How can a small protein grip a site that combines a strand's backbone hydrogen-bonding groups, nonpolar side chains and scattered charges? Burying a polar group costs it its water, while burying a nonpolar one pays only if the shapes fit. The target here is a bacterial DUF2283 domain-containing protein, possibly one domain of it, and its partner is a 71-residue minibinder. All structures and binding effects below are computed, not measured.

Target sequence: MAAYYYLPRRTKDKSYRTRRVEPGLVIDFARDGRPIGIEIVAPDKLTLAAFNRVLREIGFRPLKRVDLAPLIAA

Starting binder: GARTVLKATIRRKKDGEEFTVIVYETPNGVFLVRLGERRYRRFLAYYASRDFPKSLGQDPREIAEQLEKAL

Predicted starting complex, target first:
Amino acid sequence: MAAYYYLPRRTKDKSYRTRRVEPGLVIDFARDGRPIGIEIVAPDKLTLAAFNRVLREIGFRPLKRVDLAPLIAA
Amino acid sequence: GARTVLKATIRRKKDGEEFTVIVYETPNGVFLVRLGERRYRRFLAYYASRDFPKSLGQDPREIAEQLEKAL
């Protein structure tokens, strides 16, 4: 199982640079440095705390447990 | 909370492998989930390079077919 999280992006934004920030999580950045997505290698091992640490690092509000539950339950 | 937008199961013609794509919205962004994927690194690289389809739920086969071509 694999997952991808789309952050707000403009049409035609593409991953230009990546950064590994947690085990199994990679931030994708557009050419101008904006974060545009998060790669999730092992969604069944993902914790809310780990995902929220990544979101906070890139300036996004944390998700609630209910927001992540469909991913973990899948 | 999270809201499911699309769920589709696709059978790849090349080898008969089945996989399920689930899309659901959250306040900050949209999750794209691939169940049954054995080559998840190619899946992640493909979707990292793509714009998010605006007409979700209208073209689940096209999404899966584009992914199949990339793998």
């Amino acid at each position: 199982m694999a997952a991808y999280y789309y952050l707000p992006r403009r049409t035609k934004d593409k991953s230009y640079r990546t950064r590994r920030v947690e085990p199994g999580l990679v931030i994708d950045f557009a050419r101008d440095g904006r974060p545009i997505g998060i790669e999730i290698v092992a969604p069944d091992k993902l914790t809310l705390a780990a995902f929220n640490r990544v979101l906070r690092e890139i300036g996004f509000r944390p998700l609630k447990r209910v927001d992540l539950a469909p991913l973990i339950a899948a | 909370g999270a809201r499911t937008v699309l769920k589709a199961t696709i059978r790849r013609k090349k080898d008969g492998e089945e996989f399920t794509v689930i899309v659901y919205e959250t306040p900050n962004g949209v999750f794209l989930v691939r169940l049954g994927e054995r080559r998840y690194r190619r899946f992640l690289a493909y979707y990292a390079s793509r714009d998010f389809p605006k007409s979700l739920g209208q073209d689940p086969r096209e999404i899966a077919e584009q992914l199949e071509k990339a793998l």

Initially, the binder's third strand pairs with target Ala2, Tyr4 and Tyr6. Each design mutates the incumbent, the best binder so far. Residues belong to the binder unless marked as the target's.

Design 1. What does Y24V/N28E do? Tyr24, on the second strand, rests against target Pro70 and Leu71; loop residue Asn28 touches target Leu63 and hydrogen-bonds to the backbone of target Arg61.

Prediction: Binding is essentially unchanged, and the incumbent stays. Val24 retains only target Pro70, while Glu28 keeps the hydrogen bond and lies against target Phe60 and Arg61. Small losses and gains may cancel.

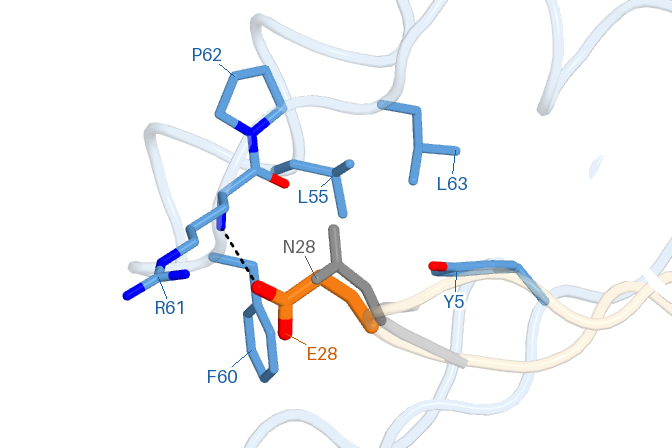
N28E, with the old side chain gray, the new one orange, and target residues including Phe60, Arg61 and Leu63 blue. Each close-up shows one of several predicted models, with close polar atoms joined by dashes; some don't hold up in repeat predictions, and the text doesn't count them.

Design 2. How does G1S/F52E fare? Both positions are in loops, Gly1 grazing target Val66 and Asp67, and Phe52 grazing target Tyr6.

Prediction: The binder is predicted to bind more weakly. Neither new residue holds a contact, and the binder shifts. Such faint original contacts do not readily explain the loss.

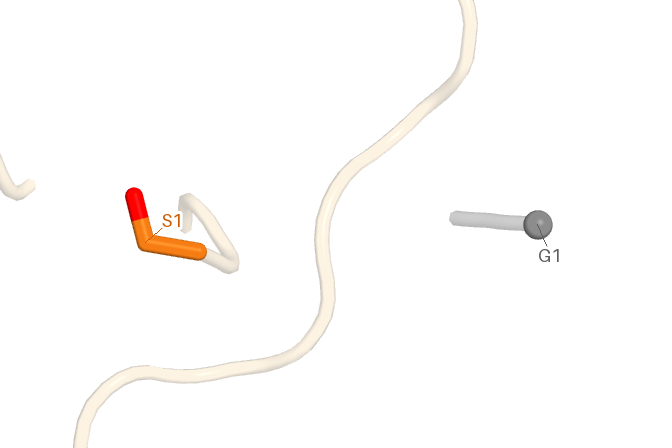
G1S, with the old binder overlaid on the new pose and no target residue close enough to draw.

Design 3. What follows from Y47A? Tyr47, in the first helix, only brushes target Tyr4 and Tyr6.

Prediction: A predicted gain makes this the incumbent. Ala47 nestles against target Tyr4, and its backbone hydrogen-bonds to target Tyr6. Gly36 and Ala48 gain backbone hydrogen bonds to target Met1 and Arg9, respectively. Removing a bulky, poorly engaged ring probably lets the helix settle closer.

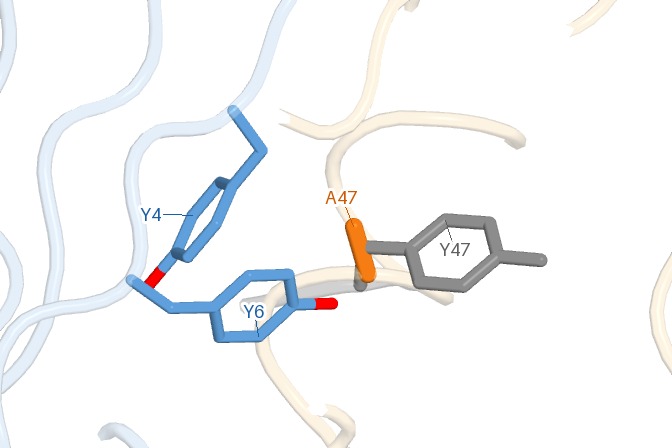
Y47A beside target Tyr4 and Tyr6.

Design 4. What happens with G29T? Gly29, on the third strand, hydrogen-bonds through its backbone to target Tyr5.

Prediction: The predicted loss is large. Thr29 hardly reaches the target, and neighboring Thr26 and Asn28 lose their hydrogen bonds to it. Glycine may permit a backbone shape or close approach that branched threonine cannot.

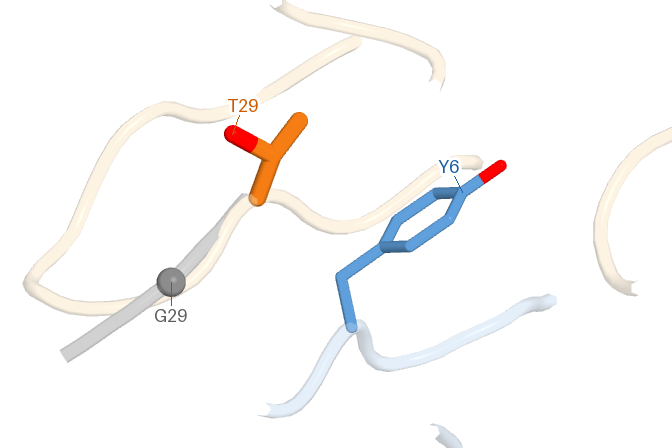
G29T near target Tyr6, with the old binder overlaid on the new pose.

Design 5. What comes of F31N/R34M/F43A/A47V? Phe31, on the third strand, occupies a pocket of target Tyr5, Ile40, Phe51, Leu63, Leu68 and Leu71. Arg34 pairs with target Ala2, Phe43 touches target Ala2 and Ala3, and Ala47 meets target Tyr4 and Tyr6.

Prediction: The predicted effect is strongly negative, and no reliable binding arrangement emerges. Polar asparagine in an oily pocket is a plausible cause, but the mutations cannot be separated.

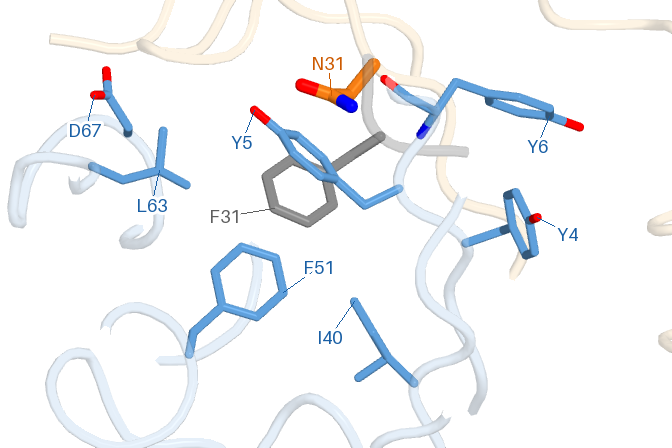
F31N overlaid on the earlier pose, near target Tyr5, Ile40, Phe51 and Leu63.

Design 6. And F31Y/R34L? Phe31 fills that pocket, while Arg34 pairs backbone to backbone with target Ala2.

Prediction: This is a predicted loss. Leu34 preserves the pairing. Tyr31 hydrogen-bonds to the backbone of target Asp67 but leaves target Ile40, Phe51, Leu63 and Leu68. Satisfying the hydroxyl may draw the ring away from its nonpolar partners.

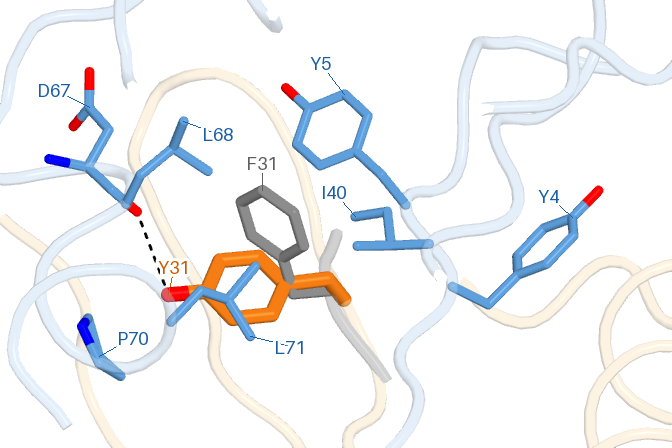
F31Y among target Tyr5, Asp67, Pro70 and Leu71.

Design 7. What does L32F/A47K change? Leu32 pairs with target Tyr4 and leans on target Tyr6; Ala47 contacts the same tyrosines.

Prediction: The design is predicted to bind far more weakly. Phe32 keeps its contacts, but Lys47 has no steady partner and the binder shifts. A long, charged side chain may fit poorly where alanine sat, though Phe32 could contribute.

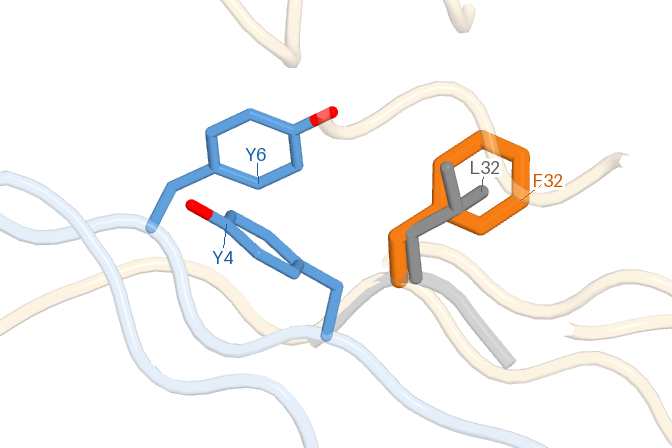
L32F beside target Tyr4 and Tyr6.

Design 8. How does L6V/K54I compare? Leu6, on the first strand, has no lasting target contact; loop residue Lys54 touches target Thr11.

Prediction: The predicted effect is positive, and both mutations join the incumbent. Val6 remains unengaged, Ile54 meets target Tyr6, and Tyr24 gains a hydrogen bond to the backbone of target Leu71. Nonpolar isoleucine against an aromatic ring is a likely benefit, although neither mutation is tested alone.

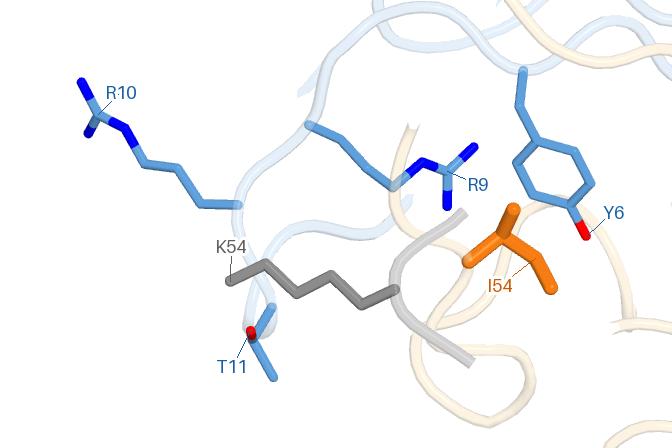
K54I near target Tyr6, Arg9, Arg10 and Thr11.

Design 9. What about Y24W? Tyr24 lies on target Pro70 and hydrogen-bonds to the backbones of target Asp67 and Leu71.

Prediction: The result is a predicted loss. Trp24 touches target Pro70 and Leu71 but hydrogen-bonds only to target Asp67, and Phe31 loses target Leu71. Tyrosine's hydroxyl can both donate and accept, which may suit this spot better than tryptophan's donor-only NH.

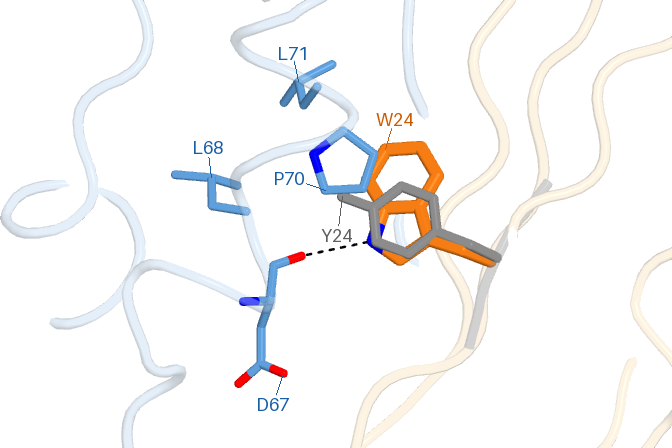
Y24W beside target Asp67, Pro70 and Leu71.

Design 10. What results from T26S/V30A/E37D/L56W? On the strands, Thr26 hydrogen-bonds to target Tyr5 and touches target Tyr5 and Asp67, while Val30 pairs with target Tyr6. In the loops, Glu37 is unengaged and Leu56 meets target Pro8.

Prediction: The predicted effect is sharply negative. Ser26 and Ala30 keep their hydrogen bonds, but packing disappears at positions 26 and 56, and Asp37 adds no contact. Lost packing and weaker strand preference may both matter.

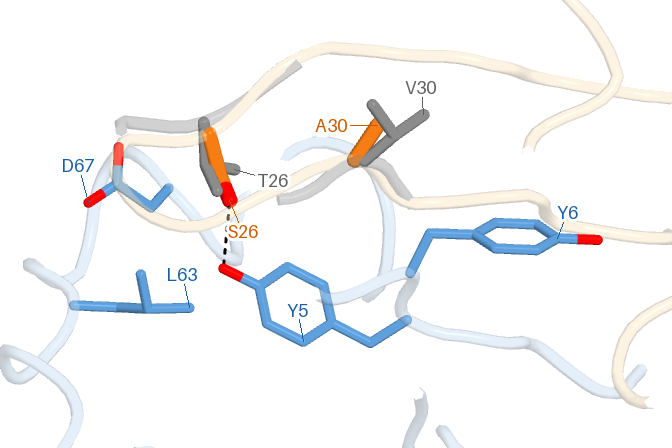
T26S/V30A near target Tyr5, Tyr6, Leu63 and Asp67.

Design 11. What does P27L/A48M do? Loop residue Pro27 grazes target Asp67; helical Ala48 rests on target Tyr4 and shares a backbone hydrogen bond with target Ser15.

Prediction: It is predicted to bind more weakly. Leu27 skims target Arg61, and Met48 trades alanine's contacts for target Asp28. The longer side chain may not fit alanine's niche.

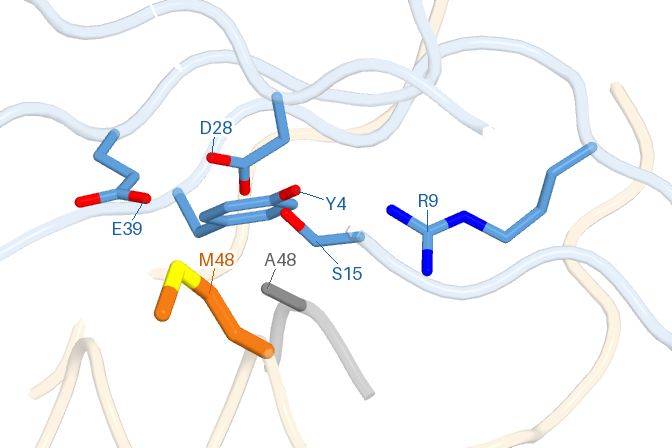
A48M among target Tyr4, Ser15 and Asp28.

Design 12. How does P27E/L35K/E37M/A48L fare? Pro27 brushes target Asp67, Leu35 touches target Met1, Glu37 is unengaged, and Ala48 meets target Tyr4 and Ser15.

Prediction: A predicted loss follows. Glu27 forms a salt bridge with target Arg61, Lys35 retains target Met1, and Met37 stays free. Leu48 loses alanine's contacts, and Arg3 loses its salt bridge to target Asp67. Bulk at position 48 is again a suspect.

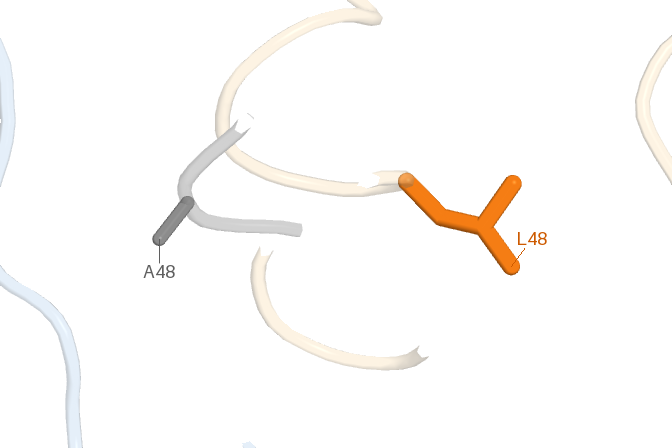
A48L, with the old binder overlaid on the new pose and no target residue within drawing range.

Design 13. What happens with F31L alone? Phe31 spans the pocket from target Tyr5 to target Phe51 and Leu71.

Prediction: There is a large predicted loss. Leu31 reaches only target Tyr5 and Leu71, and Tyr24 loses its hydrogen bonds to the target. Being nonpolar is apparently insufficient without the ring's reach and shape.

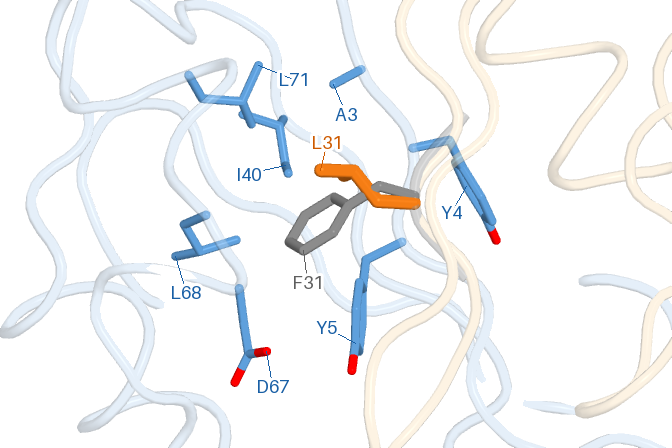
F31L among target Tyr5, Ile40, Leu68 and Leu71.

Design 14. What comes of Y24W/F52K? Tyr24 engages target Asp67, Pro70 and Leu71, and Phe52 now rests against target Tyr6.

Prediction: This pair is predicted to bind much more weakly. Trp24 lacks the bond to target Leu71, Lys52 disengages, and the binder shifts. Since Y24W alone costs less, F52K probably adds harm by removing aromatic packing.

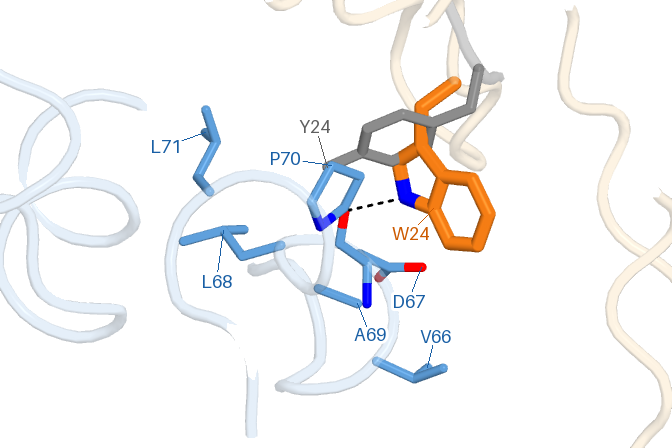
Y24W near target Val66 through Leu71.

Design 15. And F31V/R50E? Phe31 occupies the pocket, and helical Arg50 lies against target Lys14.

Prediction: The predicted effect is negative. Val31 keeps only target Tyr5 and Leu71, while Glu50 skims target Arg9, Asp13 and Lys14. The pocket is probably underfilled, but the contacts do not explain why this costs less than F31L.

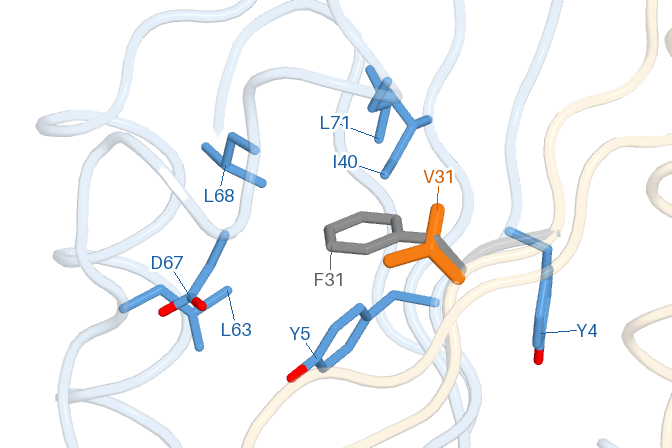
F31V among target Tyr5, Ile40, Leu63 and Leu71.

Design 16. What does I22V/V33L/Y40R/A47S change? On the strands, Ile22 grazes target Ala74 and Val33 touches target Met1, Ala3 and Leu71. Loop residue Tyr40 meets target Ala2 and Val41, and Ala47 meets target Tyr4 and Tyr6.

Prediction: The predicted loss is substantial. Val22 and Ser47 hold no contact, Leu33 loses target Met1, and Arg40 only brushes that methionine. Packing erodes in several places, so the cause may be shared.

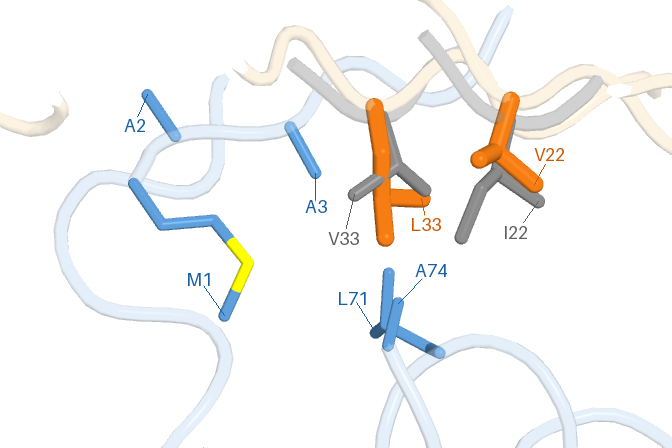
I22V/V33L near target Met1, Ala3, Leu71 and Ala74.

Design 17. What results from V30I/Y40P/S49D/D51V? Val30 pairs with target Tyr6, and Tyr40 touches target Ala2 and Val41. Helical Ser49 grazes target Arg9, Asp13 and Lys14, while loop residue Asp51 is unengaged.

Prediction: The design is predicted to bind far more tightly and becomes the incumbent. Ile30 keeps the pairing; Pro40 and Val51 make only glancing contacts. Asp49 forms a salt bridge with target Arg9, touches target Lys14 and hydrogen-bonds to the backbone of target Ser15. Arg39 and Arg42 gain salt bridges to target Asp44 and Asp28, respectively, although Ala47 loses its contacts. Aspartate plausibly suits the basic target loop, and proline may reorient the nearby arginines, but no single mutation can be credited.

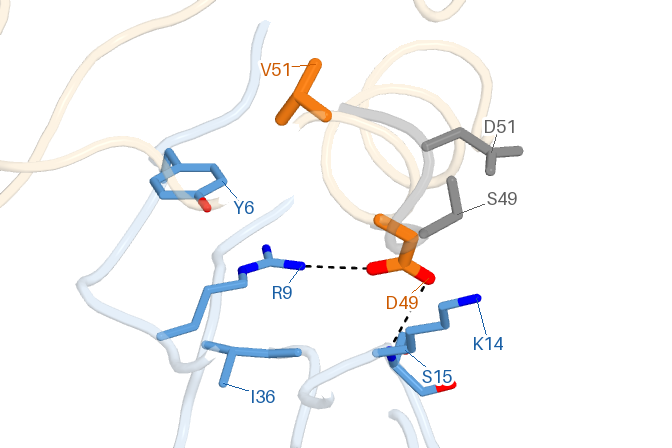
S49D/D51V near target Tyr6, Arg9, Lys14 and Ser15.

Design 18. How does T26Q/G29F/R34F/D49I compare? Thr26 and Gly29 hydrogen-bond to target Tyr5, Arg34 pairs with target Ala2, and Asp49 bridges to target Arg9.

Prediction: The predicted effect is strongly negative, and the binder cannot be placed with confidence. Crowding at position 29 and the lost charge at position 49 are possible causes.

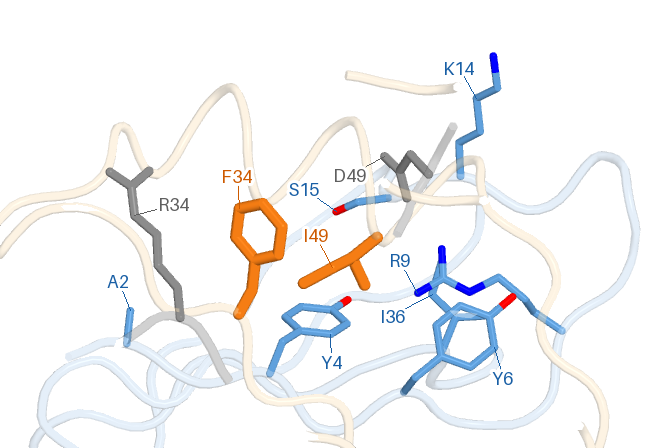
R34F/D49I overlaid on the earlier pose, near target Ala2, Arg9, Lys14 and Ser15.

The best overall is design 17, carrying L6V/V30I/Y40P/Y47A/S49D/D51V/K54I. It has a confidently modelled interface and is predicted to bind far more tightly than the starting binder.

Final binder: GARTVVKATIRRKKDGEEFTVIVYETPNGIFLVRLGERRPRRFLAYAADRVFPISLGQDPREIAEQLEKAL

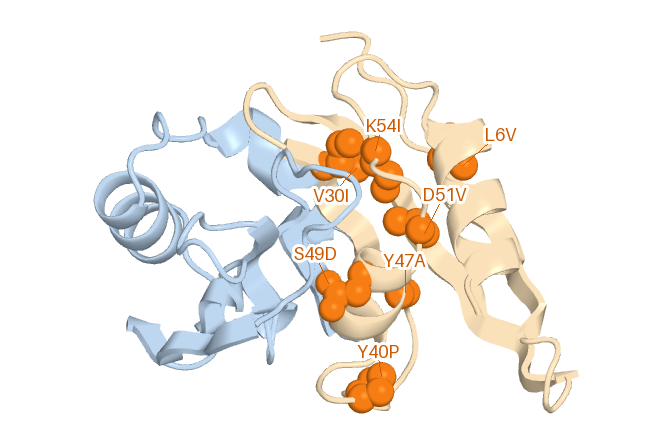
The final complex, with the target pale blue, the binder pale orange, and side chains that differ from the start as orange spheres.

The predictions favor a binder whose strand, at positions 30 to 34, pairs with target Ala2, Tyr4 and Tyr6 and sets Phe31 into the nonpolar pocket. Around that anchor they favor Tyr24 for hydrogen bonds to the target backbone, and Thr26 and Gly29 beside target Tyr5. Alanine is preferred at position 47. Evidence from combined mutations also supports a small residue at 48, nonpolar residues at 52 and 54, and matched charges: Asp49 facing target Arg9, and the arginines around Pro40 facing target Asp28, Glu39 and Asp44. They disfavor smaller or more polar residues at 31, tryptophan at 24, bulk at 29, 47 or 48, and charge at 52.